# Substitutions in a minibinder against inosine-5'-monophosphate dehydrogenase

The target was inosine-5'-monophosphate dehydrogenase from Gemmatimonadota.

Target sequence: MLVSKRMTRDPVAVSPGQSLAEALRLTREHRIRHLPVVDGGELVGIVSDRDIRLAMPSPLAAADAEGEAFVRETPVSAIMAREVITIGPWDAVEDAARLLHRHRIGAVPVVDAHGRLLGILSEADVLGAFVELLGPAGASSRLEVAMDDRAGELARAMQVVGEERKVNVCSMMVPPGRPGDRRVAILHVNTIDPREVIQALESAGFEVGWPSLETDLRRGGGA

Starting binder sequence: NPDETPALRPLLPFARKLGMDEENYEKFDKKVIRYNKKLARVNELMYELRKTKSKKERKRKKEEVRRLVAEMMKIFEELWRMLERAMQ

Here is the predicted structure of the unmutated complex.
């Protein structure tokens, strides 16, 4: 399982001279906690929203005028971590997991042999990658079903699969999603040809991907 | 054999690789077992629904599926948080 297949490509990044205020704005806007710091495309540091809070002159300054001036006037280079733990695109995601755990960090930048930033891999990305590999071996199909974040919608989807299409749900996982207001359920169903199951789910109003929403075999790779 | 479907059992060795301590691993394992039993019951109910004609019985079984899925979703959220903590 390669880092390049699971990493966030073209990650939101900042330059060393950008303010902590801008860095905080980007973390909120994109719902991310870590920003690579790049200079001319080369990775030179990393900063997190937590790092910015811990760098405040006082723990209480985060909510007042002193804290606002600090983040507005301080460049990212002043507090960024300069010895950045990184990984390559062809490394295994398991190696990324060990780095995140060993160094107690929430994300690891992905760089090429020249130090150019290619992507970033978070704890959530690593966990999502392992969860995506969990399913029955052999005669099953992996589906992704987009839905509102409600148990009632998931139950309705499972009833469509089970009652109407004569298949069992082998596993059901609903990992925390990326930023947005929809959740993606990962269903494994005990058929090698899920097209009737998918059609039933789509007729019931669900958006479905096979094996994923991003890559759907029904659209034909040759087209 | 549907009773041997692994469901969430593949998460167990992953929890070990993340360094989850023995007390938390036992709690995690028990939650995986509870989840898998509920999934097996959901699949059984869906199979029974294919053969159930009574509107009253169909409604009861559909409500039971809904309750079980809600419980499974909560269990999975708890398992996910335990894995996140083990990664930290």
């Amino acid at each position: 399982m390669l880092v390049s297949k699971r990493m966030t490509r073209d990650p939101v990044a900042v330059s060393p001279g950008q303010s902590l205020a801008e860095a905080l704005r980007l973390t909120r806007e994109h719902r991310i906690r870590h920003l690579p710091v790049v200079d001319g495309g080369e990775l030179v540091g990393i900063v997190s929203d937590r790092d910015i809070r811990l760098a405040m002159p006082s723990p209480l300054a985060a909510a007042d005028a002193e804290g606002e001036a600090f983040v507005r006037e301080t460049p990212v280079s002043a507090i960024m971590a300069r010895e950045v733990i990184t990984i390559g695109p062809w490394d295994a995601v398991e190696d990324a997991a060990r780095l995140l755990h060993r160094h107690r960090i929430g994300a690891v930048p992905v760089v090429d042999a020249h130090g150019r930033l290619l992507g970033i891999l978070s704890e959530a990305d690593v966990l999502g990658a392992f969860v995506e590999l969990l399913g029955p071996a052999g005669a099953s199909s992996r589906l992704e079903v987009a839905m509102d974040d409600r148990a009632g919608e998931l139950a309705r989807a499972m009833q469509v699969v089970g009652e109407e299409r004569k298949v069992n749900v082998c596993s059901m996982m609903v990992p925390p999603g990326r930023p947005g207001d929809r959740r993606v359920a990962i269903l494994h169903v005990n058929t090698i040809d899920p097209r009737e199951v998918i059609q039933a789910l789509e007729s019931a109003g669900f958006e479905v991907g096979w094996p994923s929403l991003e890559t759907d075999l029904r659209r034909g790779g040759g087209a | 054999n549907p009773d041997e479907t692994p469901a969430l059992r593949p998460l167990l060795p992953f929890a070990r690789k993340l360094g989850m301590d023995e007390e938390n691993y036992e709690k995690f394992d028990k939650k995986v077992i509870r989840y898998n039993k509920k999934l097996a019951r959901v699949n059984e109910l869906m199979y029974e629904l294919r053969k159930t004609k009574s509107k009253k019985e169909r409604k009861r079984k559909k409500e039971e599926v809904r309750r079980l899925v809600a419980e499974m979703m909560k269990i999975f959220e708890e398992l996910w948080r335990m894995l996140e903590r083990a990664m930290q």

All structures and binding outcomes described here were computed, not measured.

1. The first round combined V65H and W80V in the binder's third helix. V65 had grazed target Q159, while W80 had rested against target L127, V131, P175 and P176. Predicted binding was reduced relative to the starting design, which remained the baseline. The variant could not be placed reliably on the target. Valine probably left much of the tryptophan's hydrophobic patch uncovered, although the histidine may also have contributed.

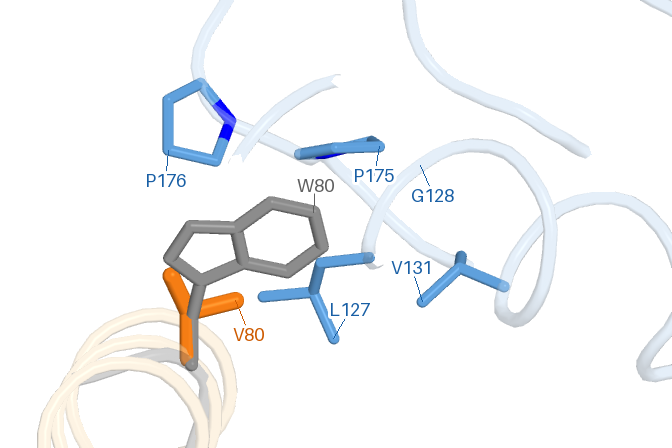
W80V laid onto the earlier design's pose, with the old side chain gray, the new one orange, and target L127, G128, V131, P175 and P176 blue. Only one of the repeated predictions is pictured each time, with dashes for its possible hydrogen bonds; the text counts only contacts that most of the models share.

2. L49Y altered a second-helix leucine that had only brushed target E163. The variant was inferior by the score. Its binding mode was uncertain, and so slight an original contact did not explain the loss.

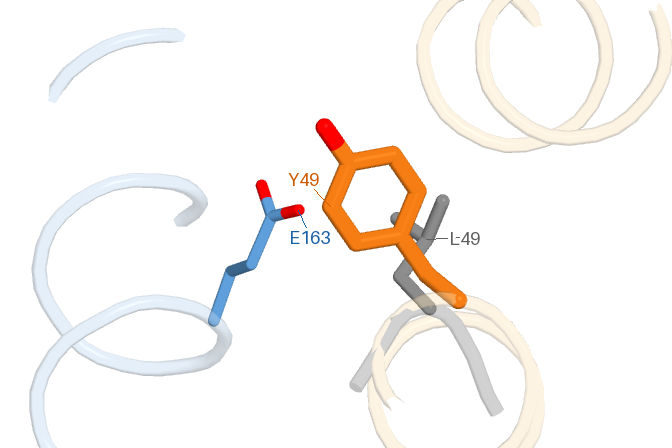
L49Y beside target E163, laid onto the earlier design's pose.

3. N43L was paired with F76V. In the second helix, N43 had touched target N168 and hydrogen-bonded to the backbone of V169; in the third, F76 had lain against target M173 and V174. The pair was expected to hurt binding. No dependable complex emerged, and either the missing amide or the missing aromatic ring could have been responsible.

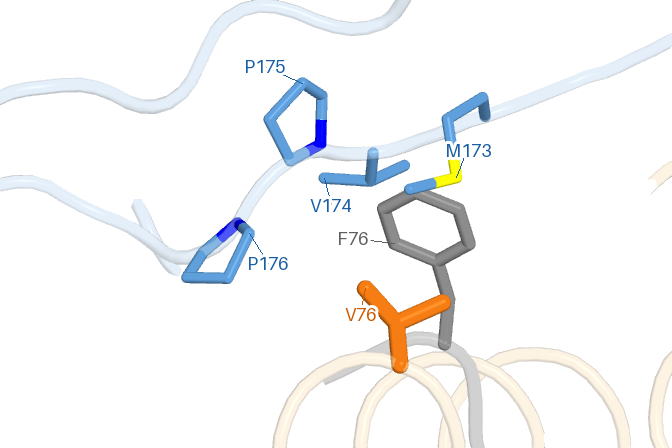
F76V with target M173, V174, P175 and P176.

4. N43M and R50N changed two second-helix residues that had bonded to the target's backbone: N43 at V169, and R50 at G162 and V167. R50 had also contacted target K166. These substitutions were predicted to diminish binding. The new contacts were unresolved, but methionine lacks asparagine's amide, and asparagine lacks arginine's reach, so both attachments may have suffered.

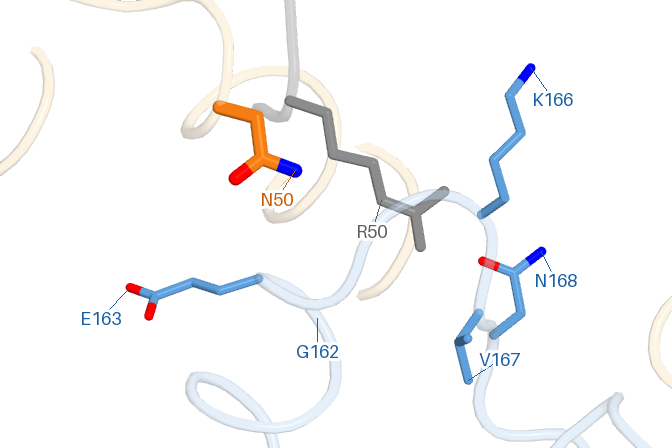
R50N with target G162, E163, K166, V167 and N168.

5. Y35V and N43I came next, both in the second helix. Y35 had hydrogen-bonded to the backbone of target M172, and N43 to that of target V169. Predicted binding fell, and the model gave no trustworthy placement. Neither new side chain can form a hydrogen bond, and both are beta-branched, which tends to suit helices poorly. Either property might have mattered.

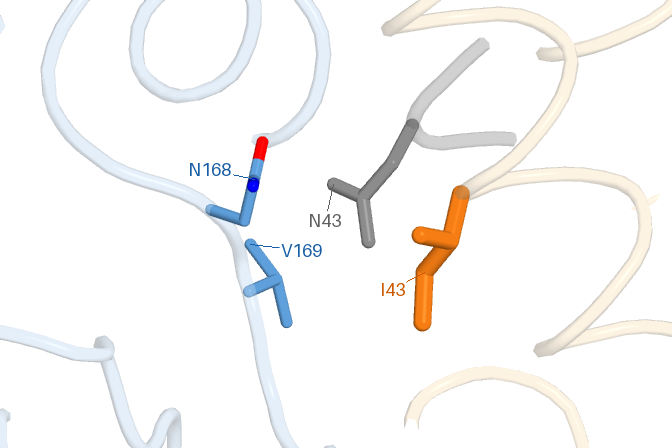
N43I with target N168 and V169.

6. R58Q and M87Y lay at opposite ends of the third helix. R58 had formed a salt bridge with target E163, and M87 had leaned on target E123 and V126. By the score, this variant was inferior to the baseline. Without a reliable complex, the lost positive charge and the bulkier ring both remained plausible causes.

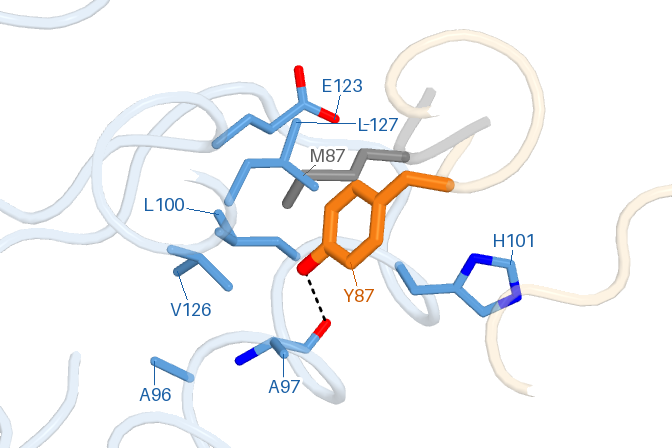
M87Y with nearby target residues, including H101, E123, V126 and L127.

7. This round joined V69D with Q88N. V69, midway along the third helix, had sat against target L154 and A155, whereas the terminal Q88 had scarcely reached target E123. The combination was expected to hurt binding. Its position on the target was uncertain. Burying a carboxylate against nonpolar residues seemed the likelier cost, although V69D was not tested alone.

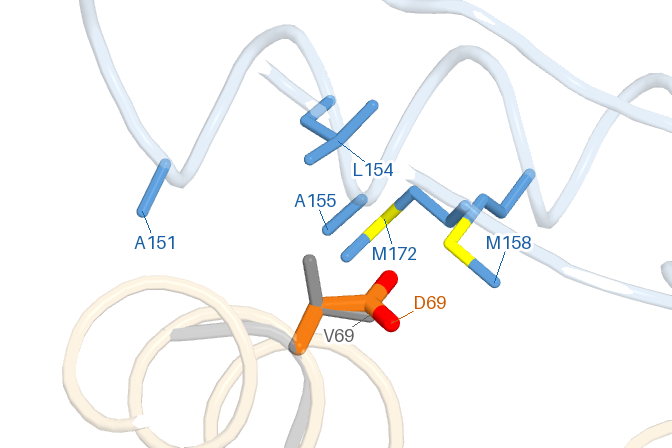
V69D laid onto the earlier design's pose, with target A151, L154, A155, M158 and M172.

8. L18V in the first helix accompanied E84K in the third. L18 had made no consistent contact with the target, and E84 had only skimmed target L127. Predicted binding was reduced, leaving the starting design as the baseline. No convincing arrangement was found, and the sparse original contacts offered no clear explanation.

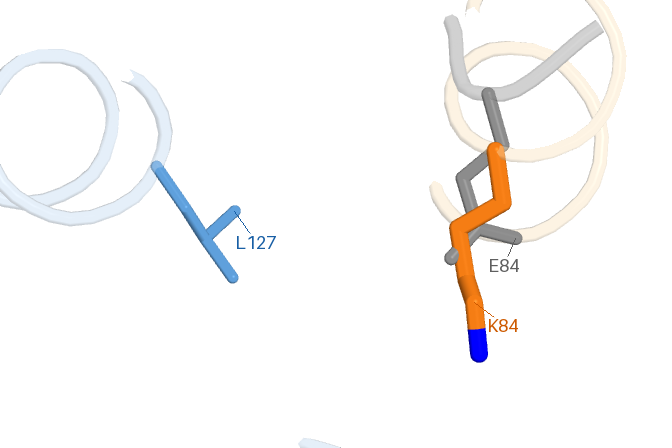
E84K beside target L127.

9. F14L replaced a first-helix phenylalanine that had pressed against target L127 and F130. The substitution was predicted to boost binding, and the variant became the baseline. L14 kept the contact with target F130 but no longer reached L127. Since the gain came with less contact, a smaller aliphatic side chain may simply have fitted more comfortably beside this target helix.

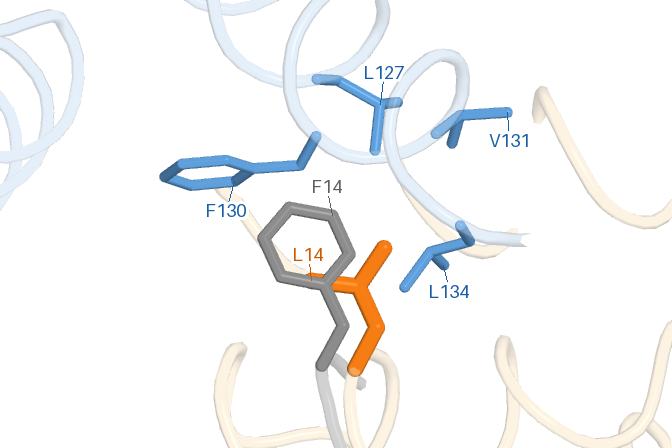
F14L with target L127, F130, V131 and L134.

10. L39M changed a second-helix leucine that had contacted target V169. It was inferior by the score and was dropped. M39 spread across target M158, V169, S171 and M172. Elsewhere, binder R50 and K62 gained hydrogen bonds to target V167 and Q159, respectively, while binder L49 lost target E163 and binder M73 lost target A151. The wider reach did not pay off, perhaps because the flexible methionine cost more to hold in place or shifted the neighboring interface.

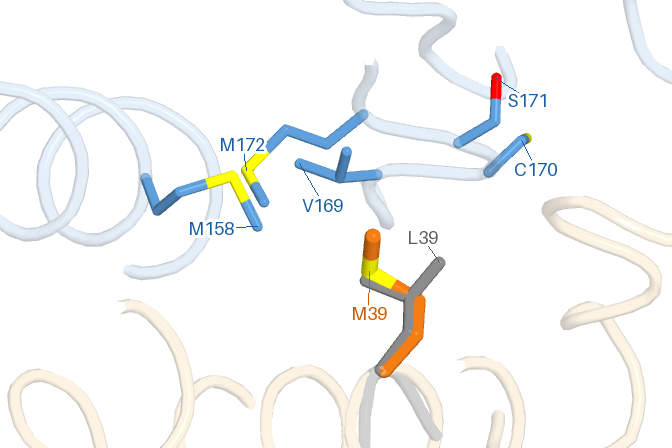
L39M with target M158, V169, C170, S171 and M172.

11. A7G and M73E were introduced together. A7, in the binder's N-terminal loop, had lightly touched target C170 and S171; M73, in the third helix, had lain against target R150, A151 and L154. Predicted binding improved, and both substitutions were carried forward. G7 made a backbone-to-backbone hydrogen bond with target C170, while E73 kept the L154 contact and formed a salt bridge with target R183. Binder K62 also engaged target Q159, and binder M46 lost target M158. Glycine may have let the loop approach the target strand, and glutamate supplied a complementary charge, but their contributions could not be separated.

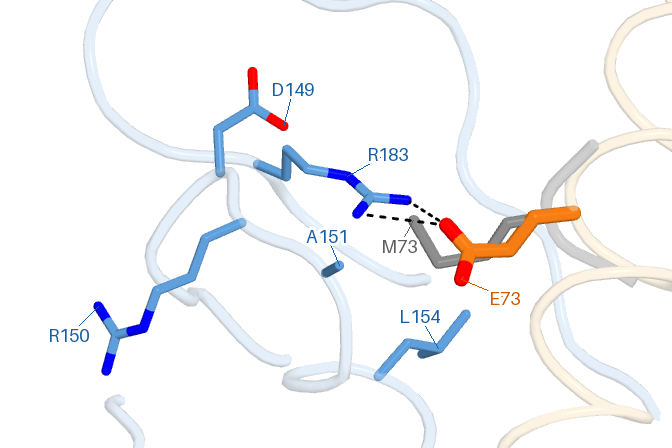
M73E with target D149, R150, A151, L154 and R183.

12. N43L was now tested alone, replacing the asparagine that had contacted target N168 and bonded to the backbone of V169. Predicted binding was greatly reduced, and N43 stayed. L43 touched target V169 without the hydrogen bond, and binder L39 lost its own contact with V169. Leucine probably left a backbone polar group without a partner, a reading consistent with the earlier pairs that put leucine, methionine or isoleucine here.

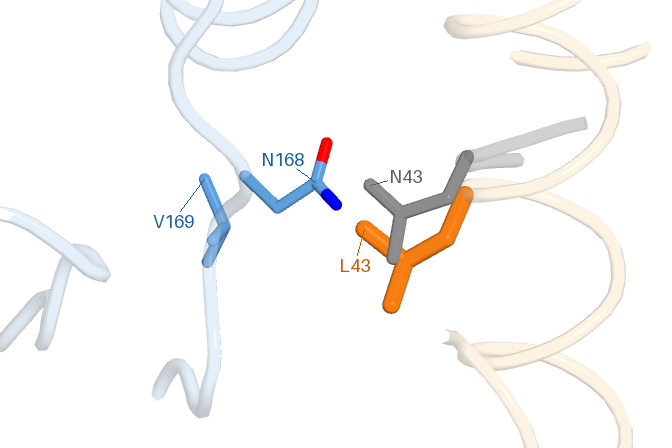
N43L with target N168 and V169.

13. P6E replaced a proline in the N-terminal loop that had rested on target P136 and C170. Predicted binding was essentially unchanged, so the baseline kept proline. E6 retained target P136, gave up C170 and hydrogen-bonded to the backbone of target A137. The new bond may have roughly offset the lost contact and loop rigidity.

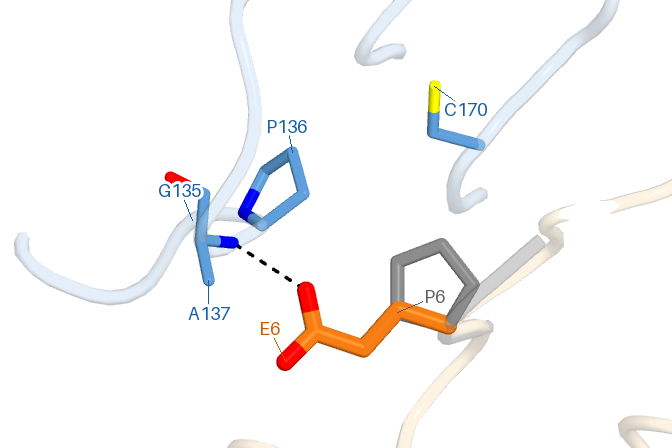
P6E with target G135, P136, A137 and C170.

14. R50F exchanged an arginine that, in this baseline, had bonded to the backbone of target G162 and touched E163 and K166. The substitution was predicted to diminish binding and was not kept. F50 lay against target R165 instead. Binder R58 lost its salt bridge to target E163, although binder W80 gained contact with target G128. Together with the R50N pair, this suggested that the site favored a long hydrogen-bond donor able to reach the end of the target helix.

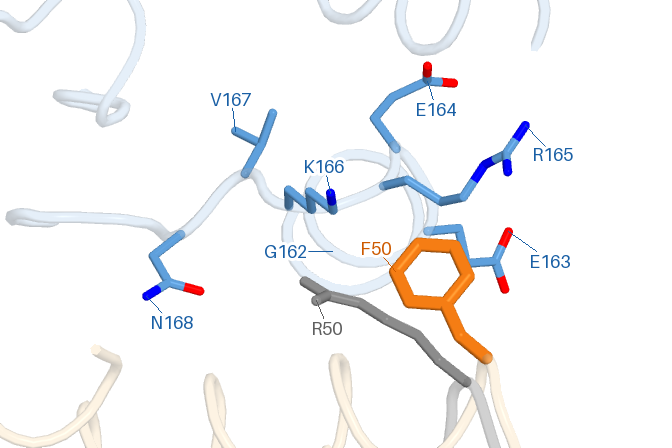
R50F with target residues G162 through N168.

15. V69F and F76Y enlarged two third-helix side chains. V69 had nestled against target L154, A155 and M158, and F76 against target M173 and V174. The variant was far inferior by the score and was set aside. Its contacts could not be assigned with confidence. A ring at position 69 may have overfilled a valine-sized space, or the added hydroxyl at 76 may have been poorly accommodated on a nonpolar surface.

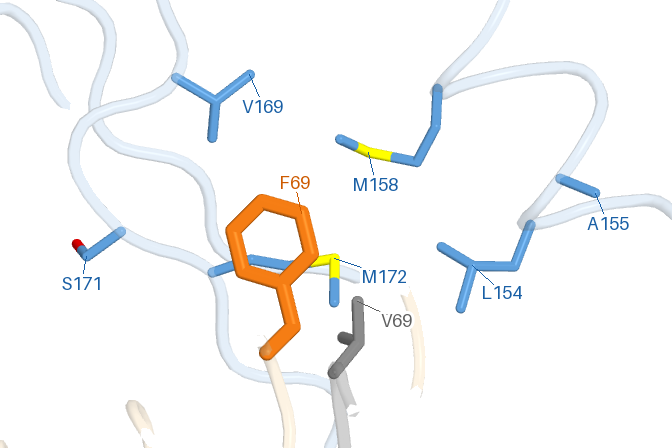
V69F with target L154, A155, M158, V169, S171 and M172.

16. W80Y revisited the tryptophan that had covered target L127, V131, P175 and P176. Predicted binding stayed about level, and W80 was retained. Y80 held all of those contacts except P175, and binder R50 gained a hydrogen bond to the backbone of target E163. A smaller aromatic ring apparently covered enough of this patch, as the valine in round 1 may not have.

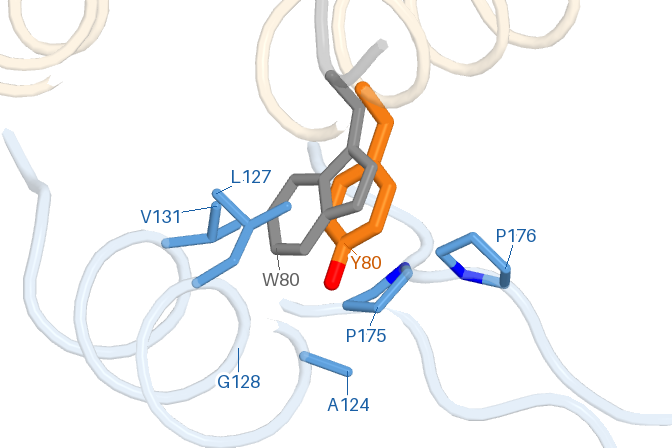
W80Y with target A124, L127, G128, V131, P175 and P176.

17. M46F in the second helix was combined with E77L in the third. M46 had contacted target Q159 and G162, while E77 had lacked a steady target partner. The pair was expected to help binding and entered the baseline. F46 kept both contacts and regained target M158, whereas L77 only grazed target P176. The ring plausibly filled the space over the target helix where G162 has no side chain. However, leucine's hydrophobicity or the removal of a charge at 77 could also have contributed.

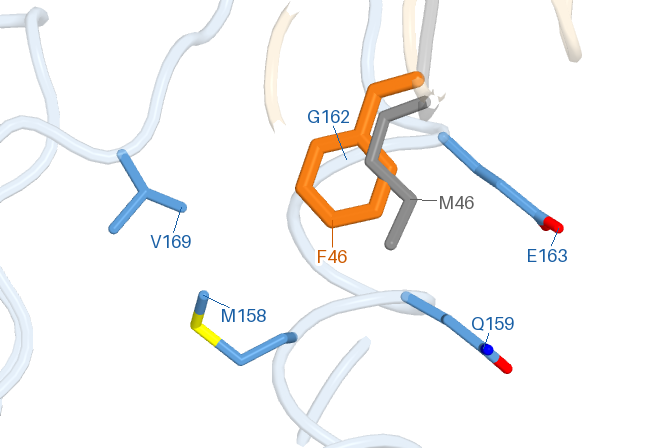
M46F with target M158, Q159, G162, E163 and V169.

18. R66E was tried with W80Y. In the third helix, R66 had leaned on target A155, and W80 had covered target L127, G128, V131, P175 and P176. The variant was comparable by the score, and the baseline stood. E66 still touched target A155, Y80 kept only L127 and P176, and binder V65 lost target Q159. The A155 contact probably relied on the side chain's aliphatic stem more than its charge, and tyrosine again appeared tolerable at 80.

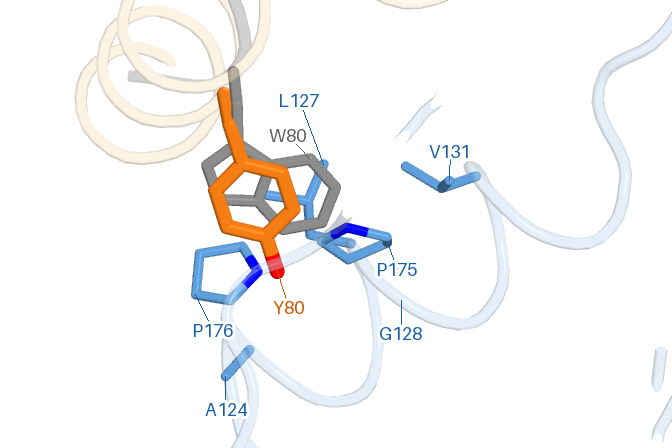
W80Y, made alongside R66E, with target A124, L127, G128, V131, P175 and P176.

The best design overall came from round 17 and carried A7G, F14L, M46F, M73E and E77L. It was far superior to the start by the score, and its interface was predicted with confidence.

Final binder sequence: NPDETPGLRPLLPLARKLGMDEENYEKFDKKVIRYNKKLARVNELFYELRKTKSKKERKRKKEEVRRLVAEMEKIFLELWRMLERAMQ

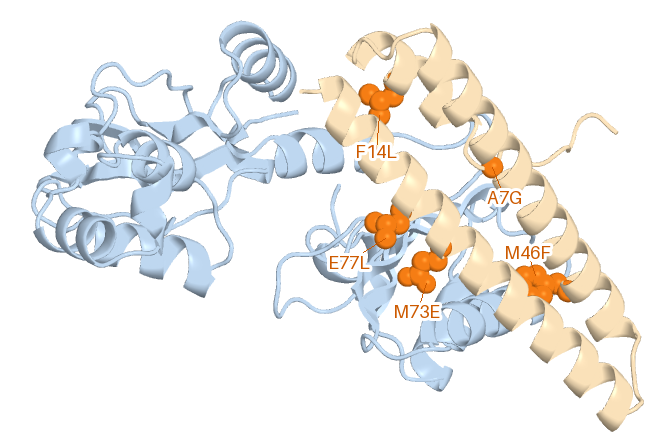
The whole final complex, with the target pale blue, the binder pale orange and the side chains that differ from the start as orange spheres.

Against this target, the predictions favored hydrogen bonds to exposed backbone. Binder G7 bonded to target C170, Y35 to M172, N43 to V169, and R50 to G162 and V167. Single substitutions gave the clearest support to asparagine at 43, followed by arginine at 50. Complementary charges accompanied these bonds, with binder E73 meeting target R183 and binder R58 and K62 meeting target E163, although none was tested alone.

The predictions also favored hydrophobic side chains sized to their sites. On the binder, that meant leucine at 14 beside target F130, leucine at 39 beside target V169, and tryptophan or tyrosine at 80 over target L127 and P176. Paired substitutions pointed less firmly to phenylalanine at 46 over target M158 and G162, a compact valine at 69 against target L154 and A155, and phenylalanine at 76 on target M173 and V174. Binder positions 6 and 66 appeared to tolerate glutamate.

The changes to avoid, by these predictions, were nonpolar replacements at binder positions 43 and 50, methionine at 39, tyrosine at 49, and probably a negative charge or large ring at 69 or a small side chain at 80. Additional contacts did not by themselves improve predicted binding.